The target is the bacterial nucleoid-associated protein EspR.

Target sequence: MSKTFAARLNRLFDTVYPPGRGPHTSAEVIGALKAEGVTMSAPYLSQLRSGNRTNPSATTMTALANFFRIKPAYFTDDEYYEKLDKELTWLASMRDEGVRRIAARTVGLSQESQQDLAQKVDELRRRENLDG

Starting binder sequence: GKKAEKILEKAKKLAKELANEAIKDKNINPSPEVLGLAFEDVIQRKYEPEINEIEDEKERKELIKQINAASEEQGKHVVEEKAKQ

All structures and outcomes described here were computed by a model, and none was measured in an experiment.

The first variant put glutamate in place of Gln66, in the binder's third helix, and was predicted to be harmless, with no real gain either. The change added a negative charge to a side chain of nearly the same shape. Neither the starting design nor the variant could be placed reliably on the target, so there were no contacts to compare. The starting design remained the parent sequence, the one on which the next change was made.

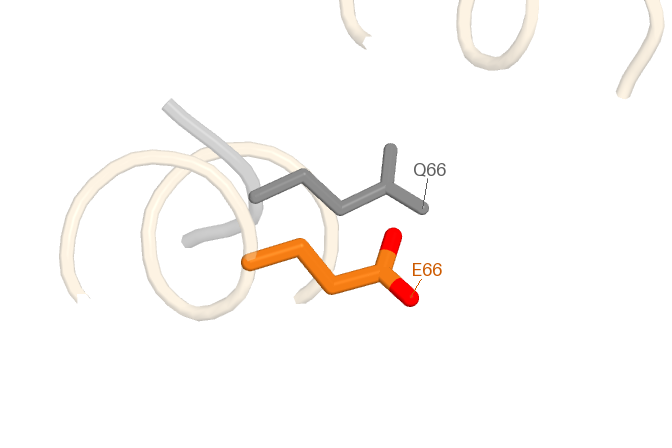
Glutamate in place of binder Gln66, with no target residue near enough to draw; close-ups show the old side chain in gray, the new one in orange and target residues in blue. The close-ups each come from a single predicted structure, whose polar contacts are dashed; the text follows the consensus of the predictions, so the two can differ.

Leucine in place of Val34, in the binder's second helix, was predicted to impair binding. Leucine keeps the hydrophobic character of valine but is longer and branches farther from the backbone. With the binder's position still uncertain, the loss could not be traced to any contact, and valine stayed.

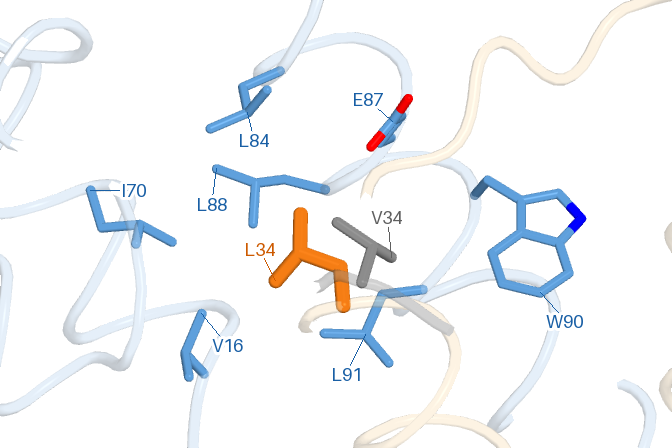
Leucine in place of binder Val34, shown with target Val16, Ile70, Leu84, Glu87, Leu88, Trp90 and Leu91.

Farther along the same helix, leucine in place of Gln44 was computed to be unfavorable. It exchanged an amide that can form hydrogen bonds for a purely nonpolar group. No dependable arrangement of the two proteins emerged to show why that mattered, and the change was dropped.

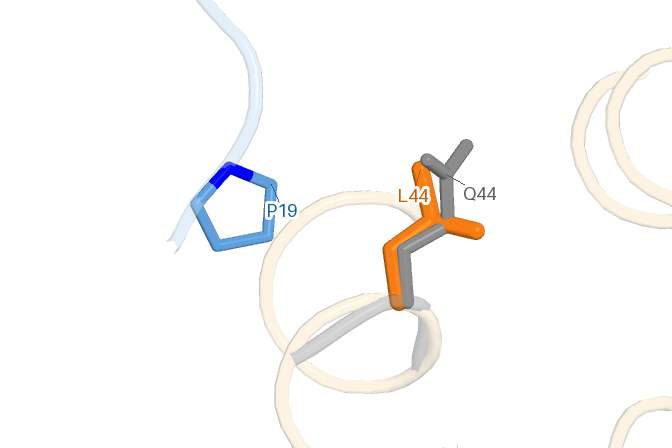
Leucine in place of binder Gln44 beside target Pro19, with the old binder overlaid on the new pose.

The next variant carried tyrosine in place of Ser31, in the loop leading into the second helix, and it was predicted to be harmful. A large aromatic ring needs far more room than serine, even though both carry a hydroxyl. Crowding was one possible cause, but the modelled complex was too uncertain to confirm it. The parent sequence kept its serine.

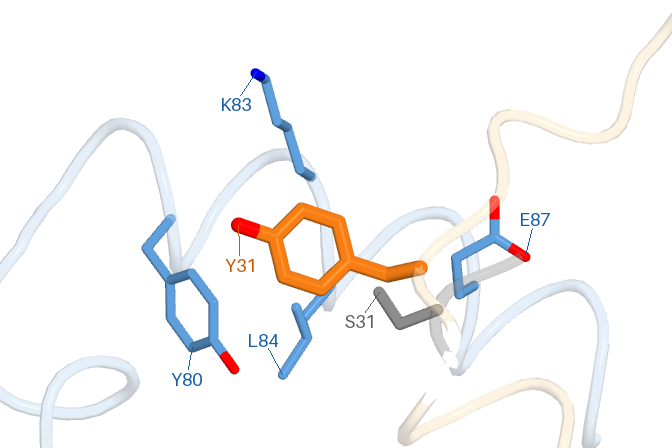
Tyrosine in place of binder Ser31, shown with target Tyr80, Lys83, Leu84 and Glu87.

Aspartate in place of Pro49, in the second helix, was computed to be about neutral. Proline lacks the backbone hydrogen that a helix uses for hydrogen bonding, and aspartate restores it while adding a charge. The binder nevertheless found no settled position on the target, and the change was not kept.

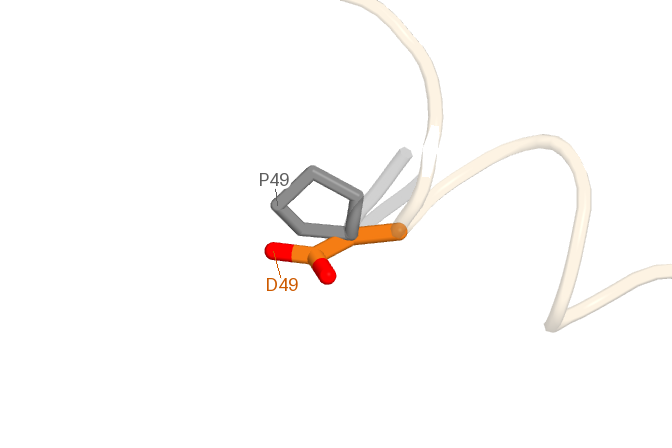
Aspartate in place of binder Pro49, with no target residue close enough to appear.

With isoleucine in place of Leu37, also in the second helix, the variant was predicted to bind less well. The two residues are isomers, but isoleucine branches next to the backbone and is somewhat less suited to a helix. Either shape or helix preference might have mattered, although there were no trustworthy contacts to judge by. Leucine was retained.

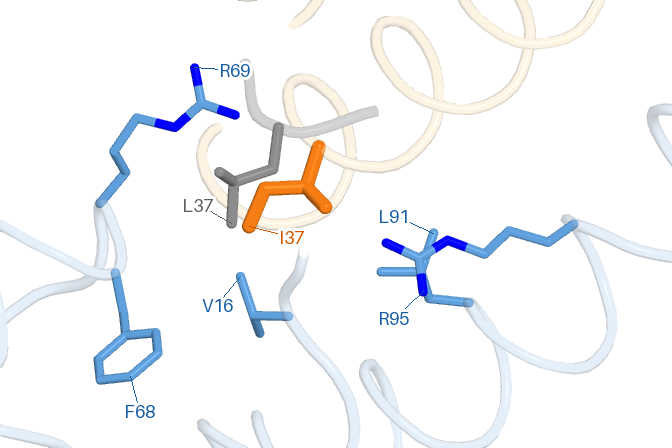
Isoleucine in place of binder Leu37, shown with target Val16, Phe68, Arg69, Leu91 and Arg95.

Leucine in place of Pro30, in the loop before the second helix, was predicted to improve binding greatly. Where the proline design had lacked a convincing position, this variant settled onto the target, with Leu30 resting against Glu87 and Trp90 on a target helix. A branched hydrocarbon is well suited to covering a tryptophan ring and the nonpolar stem of a glutamate. Removing proline may also have freed the loop to adopt a better shape, and this variant could not separate the two effects. It became the parent sequence.

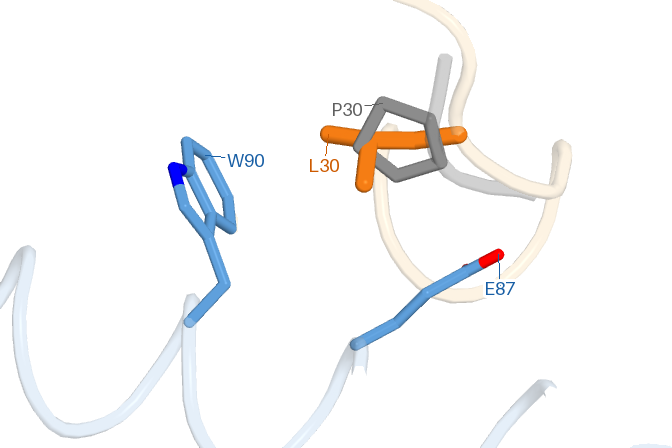
Leucine in place of binder Pro30, shown with target Glu87 and Trp90.

On that background, methionine in place of Glu48, in the second helix, was computed to be favorable. The glutamate had only grazed Pro19 and Gly20 in a target loop, and the methionine made similarly light contact with Pro19 alone. Elsewhere, binder Glu40 came to lie against target Arg69. An uncharged, flexible side chain plausibly suited the proline ring better than a carboxylate did, though the benefit may have come from a small shift of the whole helix. Met48 was carried forward alongside Leu30.

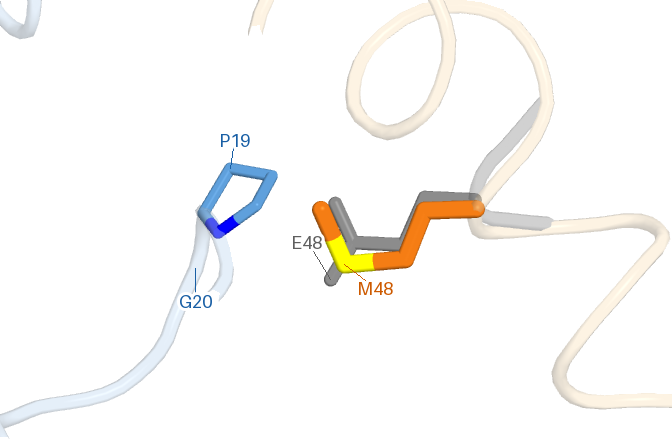
Methionine in place of binder Glu48 near target Pro19 and Gly20, with the old binder overlaid on the new pose.

Methionine in place of Ala38, in the second helix, was predicted to make little difference. The alanine had sat against target Trp90, whereas the methionine only brushed Leu91, and binder Val34 lost its own contact with Trp90. The longer chain was thus accommodated, but it apparently did not add useful coverage of this hydrophobic surface. The parent sequence was left as it was.

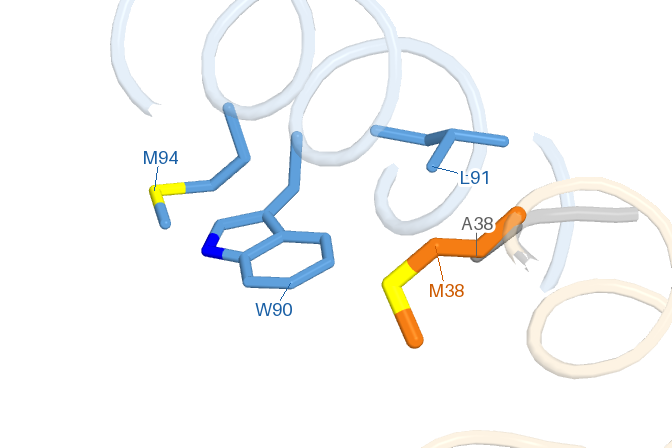
Methionine in place of binder Ala38, shown with target Trp90, Leu91 and Met94.

Lysine in place of the loop residue Ser31 was predicted to impair binding severely. In the parent sequence, the serine formed hydrogen bonds to target Glu87 through both its backbone and its side chain. With lysine, the binder no longer had a reliable position at all. A positive charge might seem a natural partner for glutamate, but lysine is too long to put its polar group where serine's hydroxyl sits. Together with the earlier tyrosine result, this suggested that the site needed a small hydrogen-bonding residue, and serine stayed.

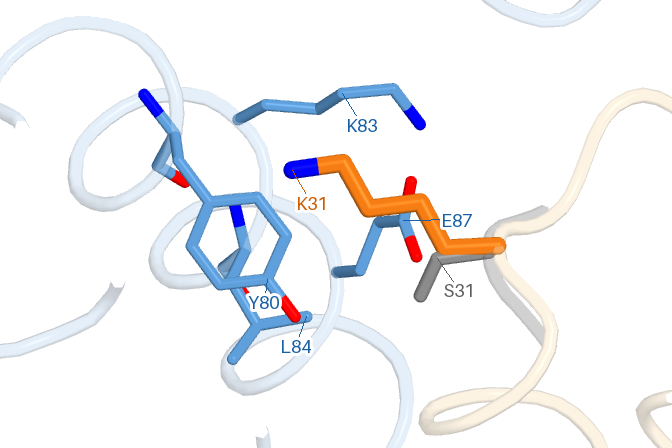
Lysine in place of binder Ser31, with the variant overlaid on the earlier design's pose beside target Tyr80, Lys83, Leu84 and Glu87.

Glutamate in place of Asp41, in the second helix, was computed to be unfavorable. The aspartate had made only glancing contact with target Pro19. The glutamate, longer by one carbon, lay more fully against that proline and formed a salt bridge with target Arg95. These contacts did not explain the outcome, and they showed that an added salt bridge need not make a better design. Aspartate was kept.

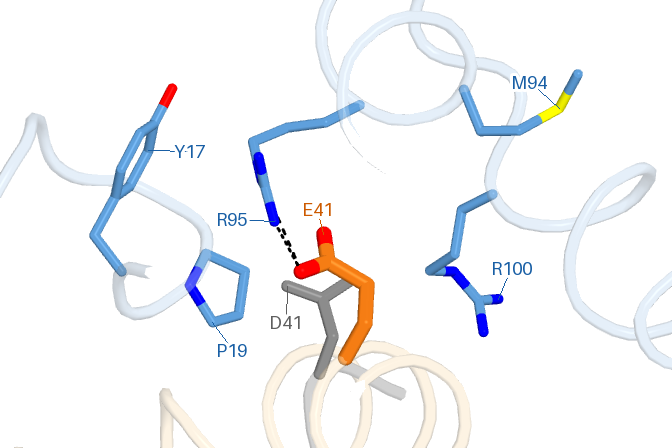
Glutamate in place of binder Asp41, shown with target Tyr17, Pro19, Met94, Arg95 and Arg100.

A variant with alanine in place of Asn27, in the loop before the second helix, was predicted to be harmless but no better. Neither residue made a lasting contact with the target, so removing the amide presumably cost the interface nothing. The change was not adopted.

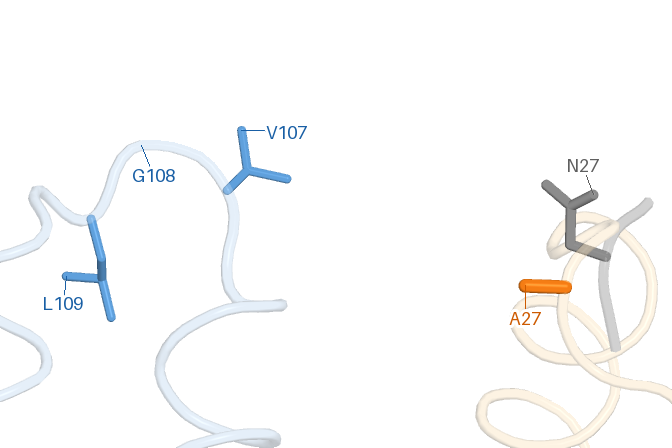
Alanine in place of binder Asn27, shown with target Val107, Gly108 and Leu109.

Tyrosine in place of Ala38 was predicted to be helpful. Alanine had reached only target Trp90, while tyrosine kept that contact and extended it to Leu91. A broad, rigid ring can lie across neighboring hydrophobic side chains, which probably suited this face of the target helix. Since methionine had brought no gain at the same position, the shape of the side chain seemed to matter more than added bulk alone. Tyr38 joined Leu30 and Met48 in the parent sequence.

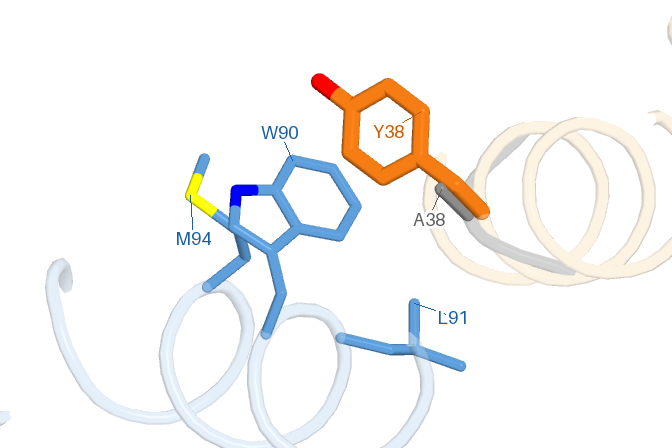
Tyrosine in place of binder Ala38, shown with target Trp90, Leu91 and Met94.

In the third helix, glutamate in place of Asn68 was predicted to be harmful. Both residues lay against target Arg69, but the new negative charge formed no salt bridge with it, and binder Leu37 and Glu40 both lost their contacts with that arginine. The longer, charged side chain may have drawn Arg69 away from its partners on the second helix. The parent sequence retained asparagine.

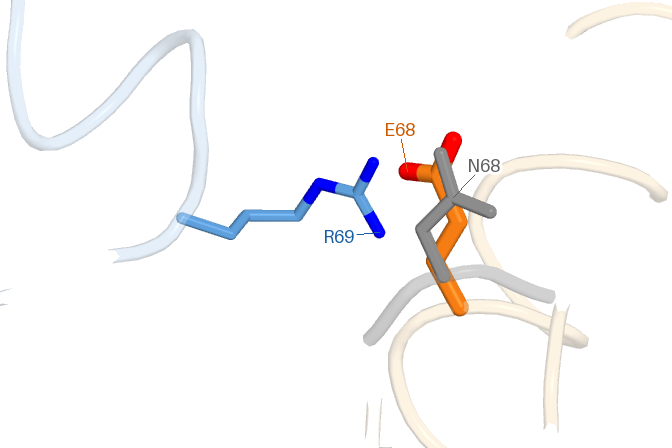
Glutamate in place of binder Asn68, shown with target Arg69.

Aspartate in place of Pro49 was tried again, now on the parent sequence containing Leu30, Tyr38 and Met48, and was predicted to improve binding. Neither proline nor aspartate held a steady contact with the target, but the neighboring binder residue Met48 gained one with target Gly20. Removing proline may have relaxed this part of the helix and let the methionine sit closer. The same change had been neutral in the starting design, perhaps because such an adjustment counted only once the binder had a defined position. Asp49 was carried forward.

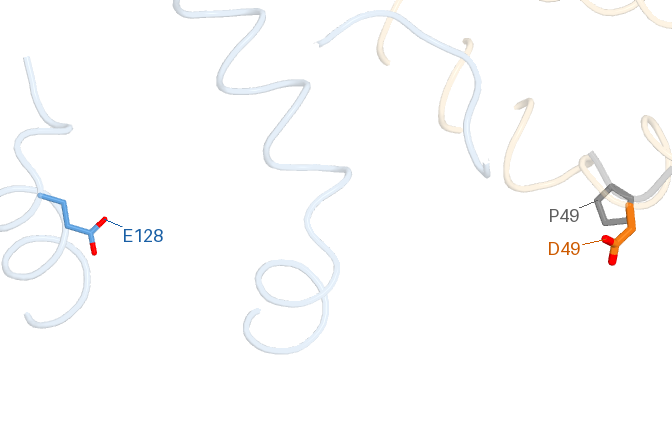
Aspartate in place of binder Pro49, shown with target Glu128.

Leucine in place of Glu33, near the start of the second helix, was computed to be strongly unfavorable. The glutamate had lain against target Ile70 and Lys71, forming a salt bridge with Lys71 and a hydrogen bond with Tyr80. Leucine touched target Arg69, Ile70 and Leu84 but could make neither polar interaction. The damage also spread along the helix, as binder Val34 lost target Leu84, Leu37 lost Arg69 and Met48 lost Pro19. The carboxylate therefore appeared to hold the helix in position, and the change was discarded.

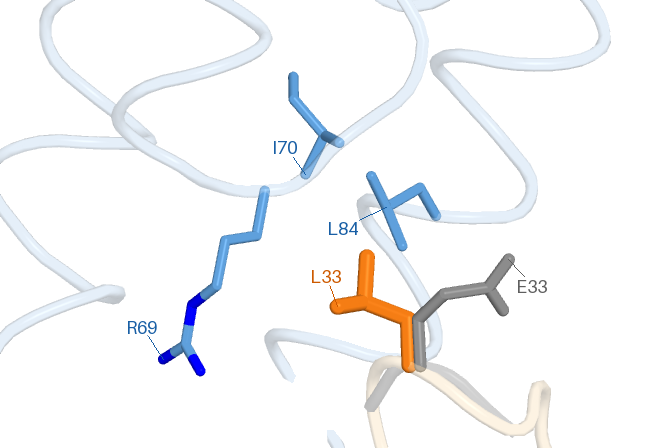
Leucine in place of binder Glu33 near target Arg69, Ile70 and Leu84, with the old binder overlaid on the new pose.

The best design overall combined leucine in place of Pro30, tyrosine in place of Ala38, methionine in place of Glu48 and aspartate in place of Pro49. It was predicted to bind far better than the starting design, and its interface was modelled with confidence.

Final binder sequence: GKKAEKILEKAKKLAKELANEAIKDKNINLSPEVLGLYFEDVIQRKYMDEINEIEDEKERKELIKQINAASEEQGKHVVEEKAKQ

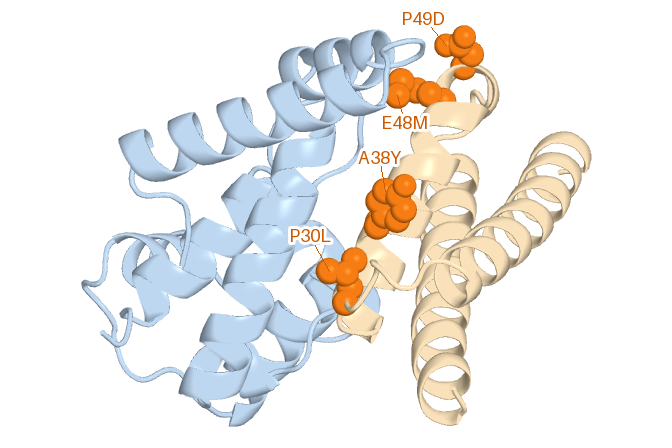
The whole final complex, with the target in pale blue, the binder in pale orange and the side chains that differ from the start as orange spheres.

Against EspR, the predictions favored an interface carried by the binder's second helix and the loop before it, with hydrophobic side chains covering the target helix around Trp90. Binder Leu30 met target Glu87 and Trp90, Val34 met Leu84, Glu87 and Trp90, and Leu37 met Val16, Arg69 and Leu91. Position 38 did best with an aromatic ring, which in the final design spanned target Trp90, Leu91 and Met94. Farther along, the predictions preferred nonpolar methionine at binder position 48, against target Pro19 and Gly20, and aspartate over proline beside it.

They also favored two precise polar anchors on the binder: a small serine at position 31 for target Glu87, and a glutamate at position 33 for target Lys71 and Tyr80. Around target Arg69, binder Glu40 supplied a salt bridge, and neutral Asn68 was preferred to another acid. Binder Lys65 paired with target Glu36, while binder Arg45 touched Pro19 but sat near the like charge of target Arg95; neither position was varied.

The predictions argued most strongly against proline at binder position 30, a long side chain at 31 and leucine in place of the acid at 33. They also disfavored glutamate at 41 or 68, despite the nearby target arginines. Leucine at 34 or 44 and isoleucine at 37 were unfavorable too, though these were tested only before the binder had a reliable position and so were weaker guides.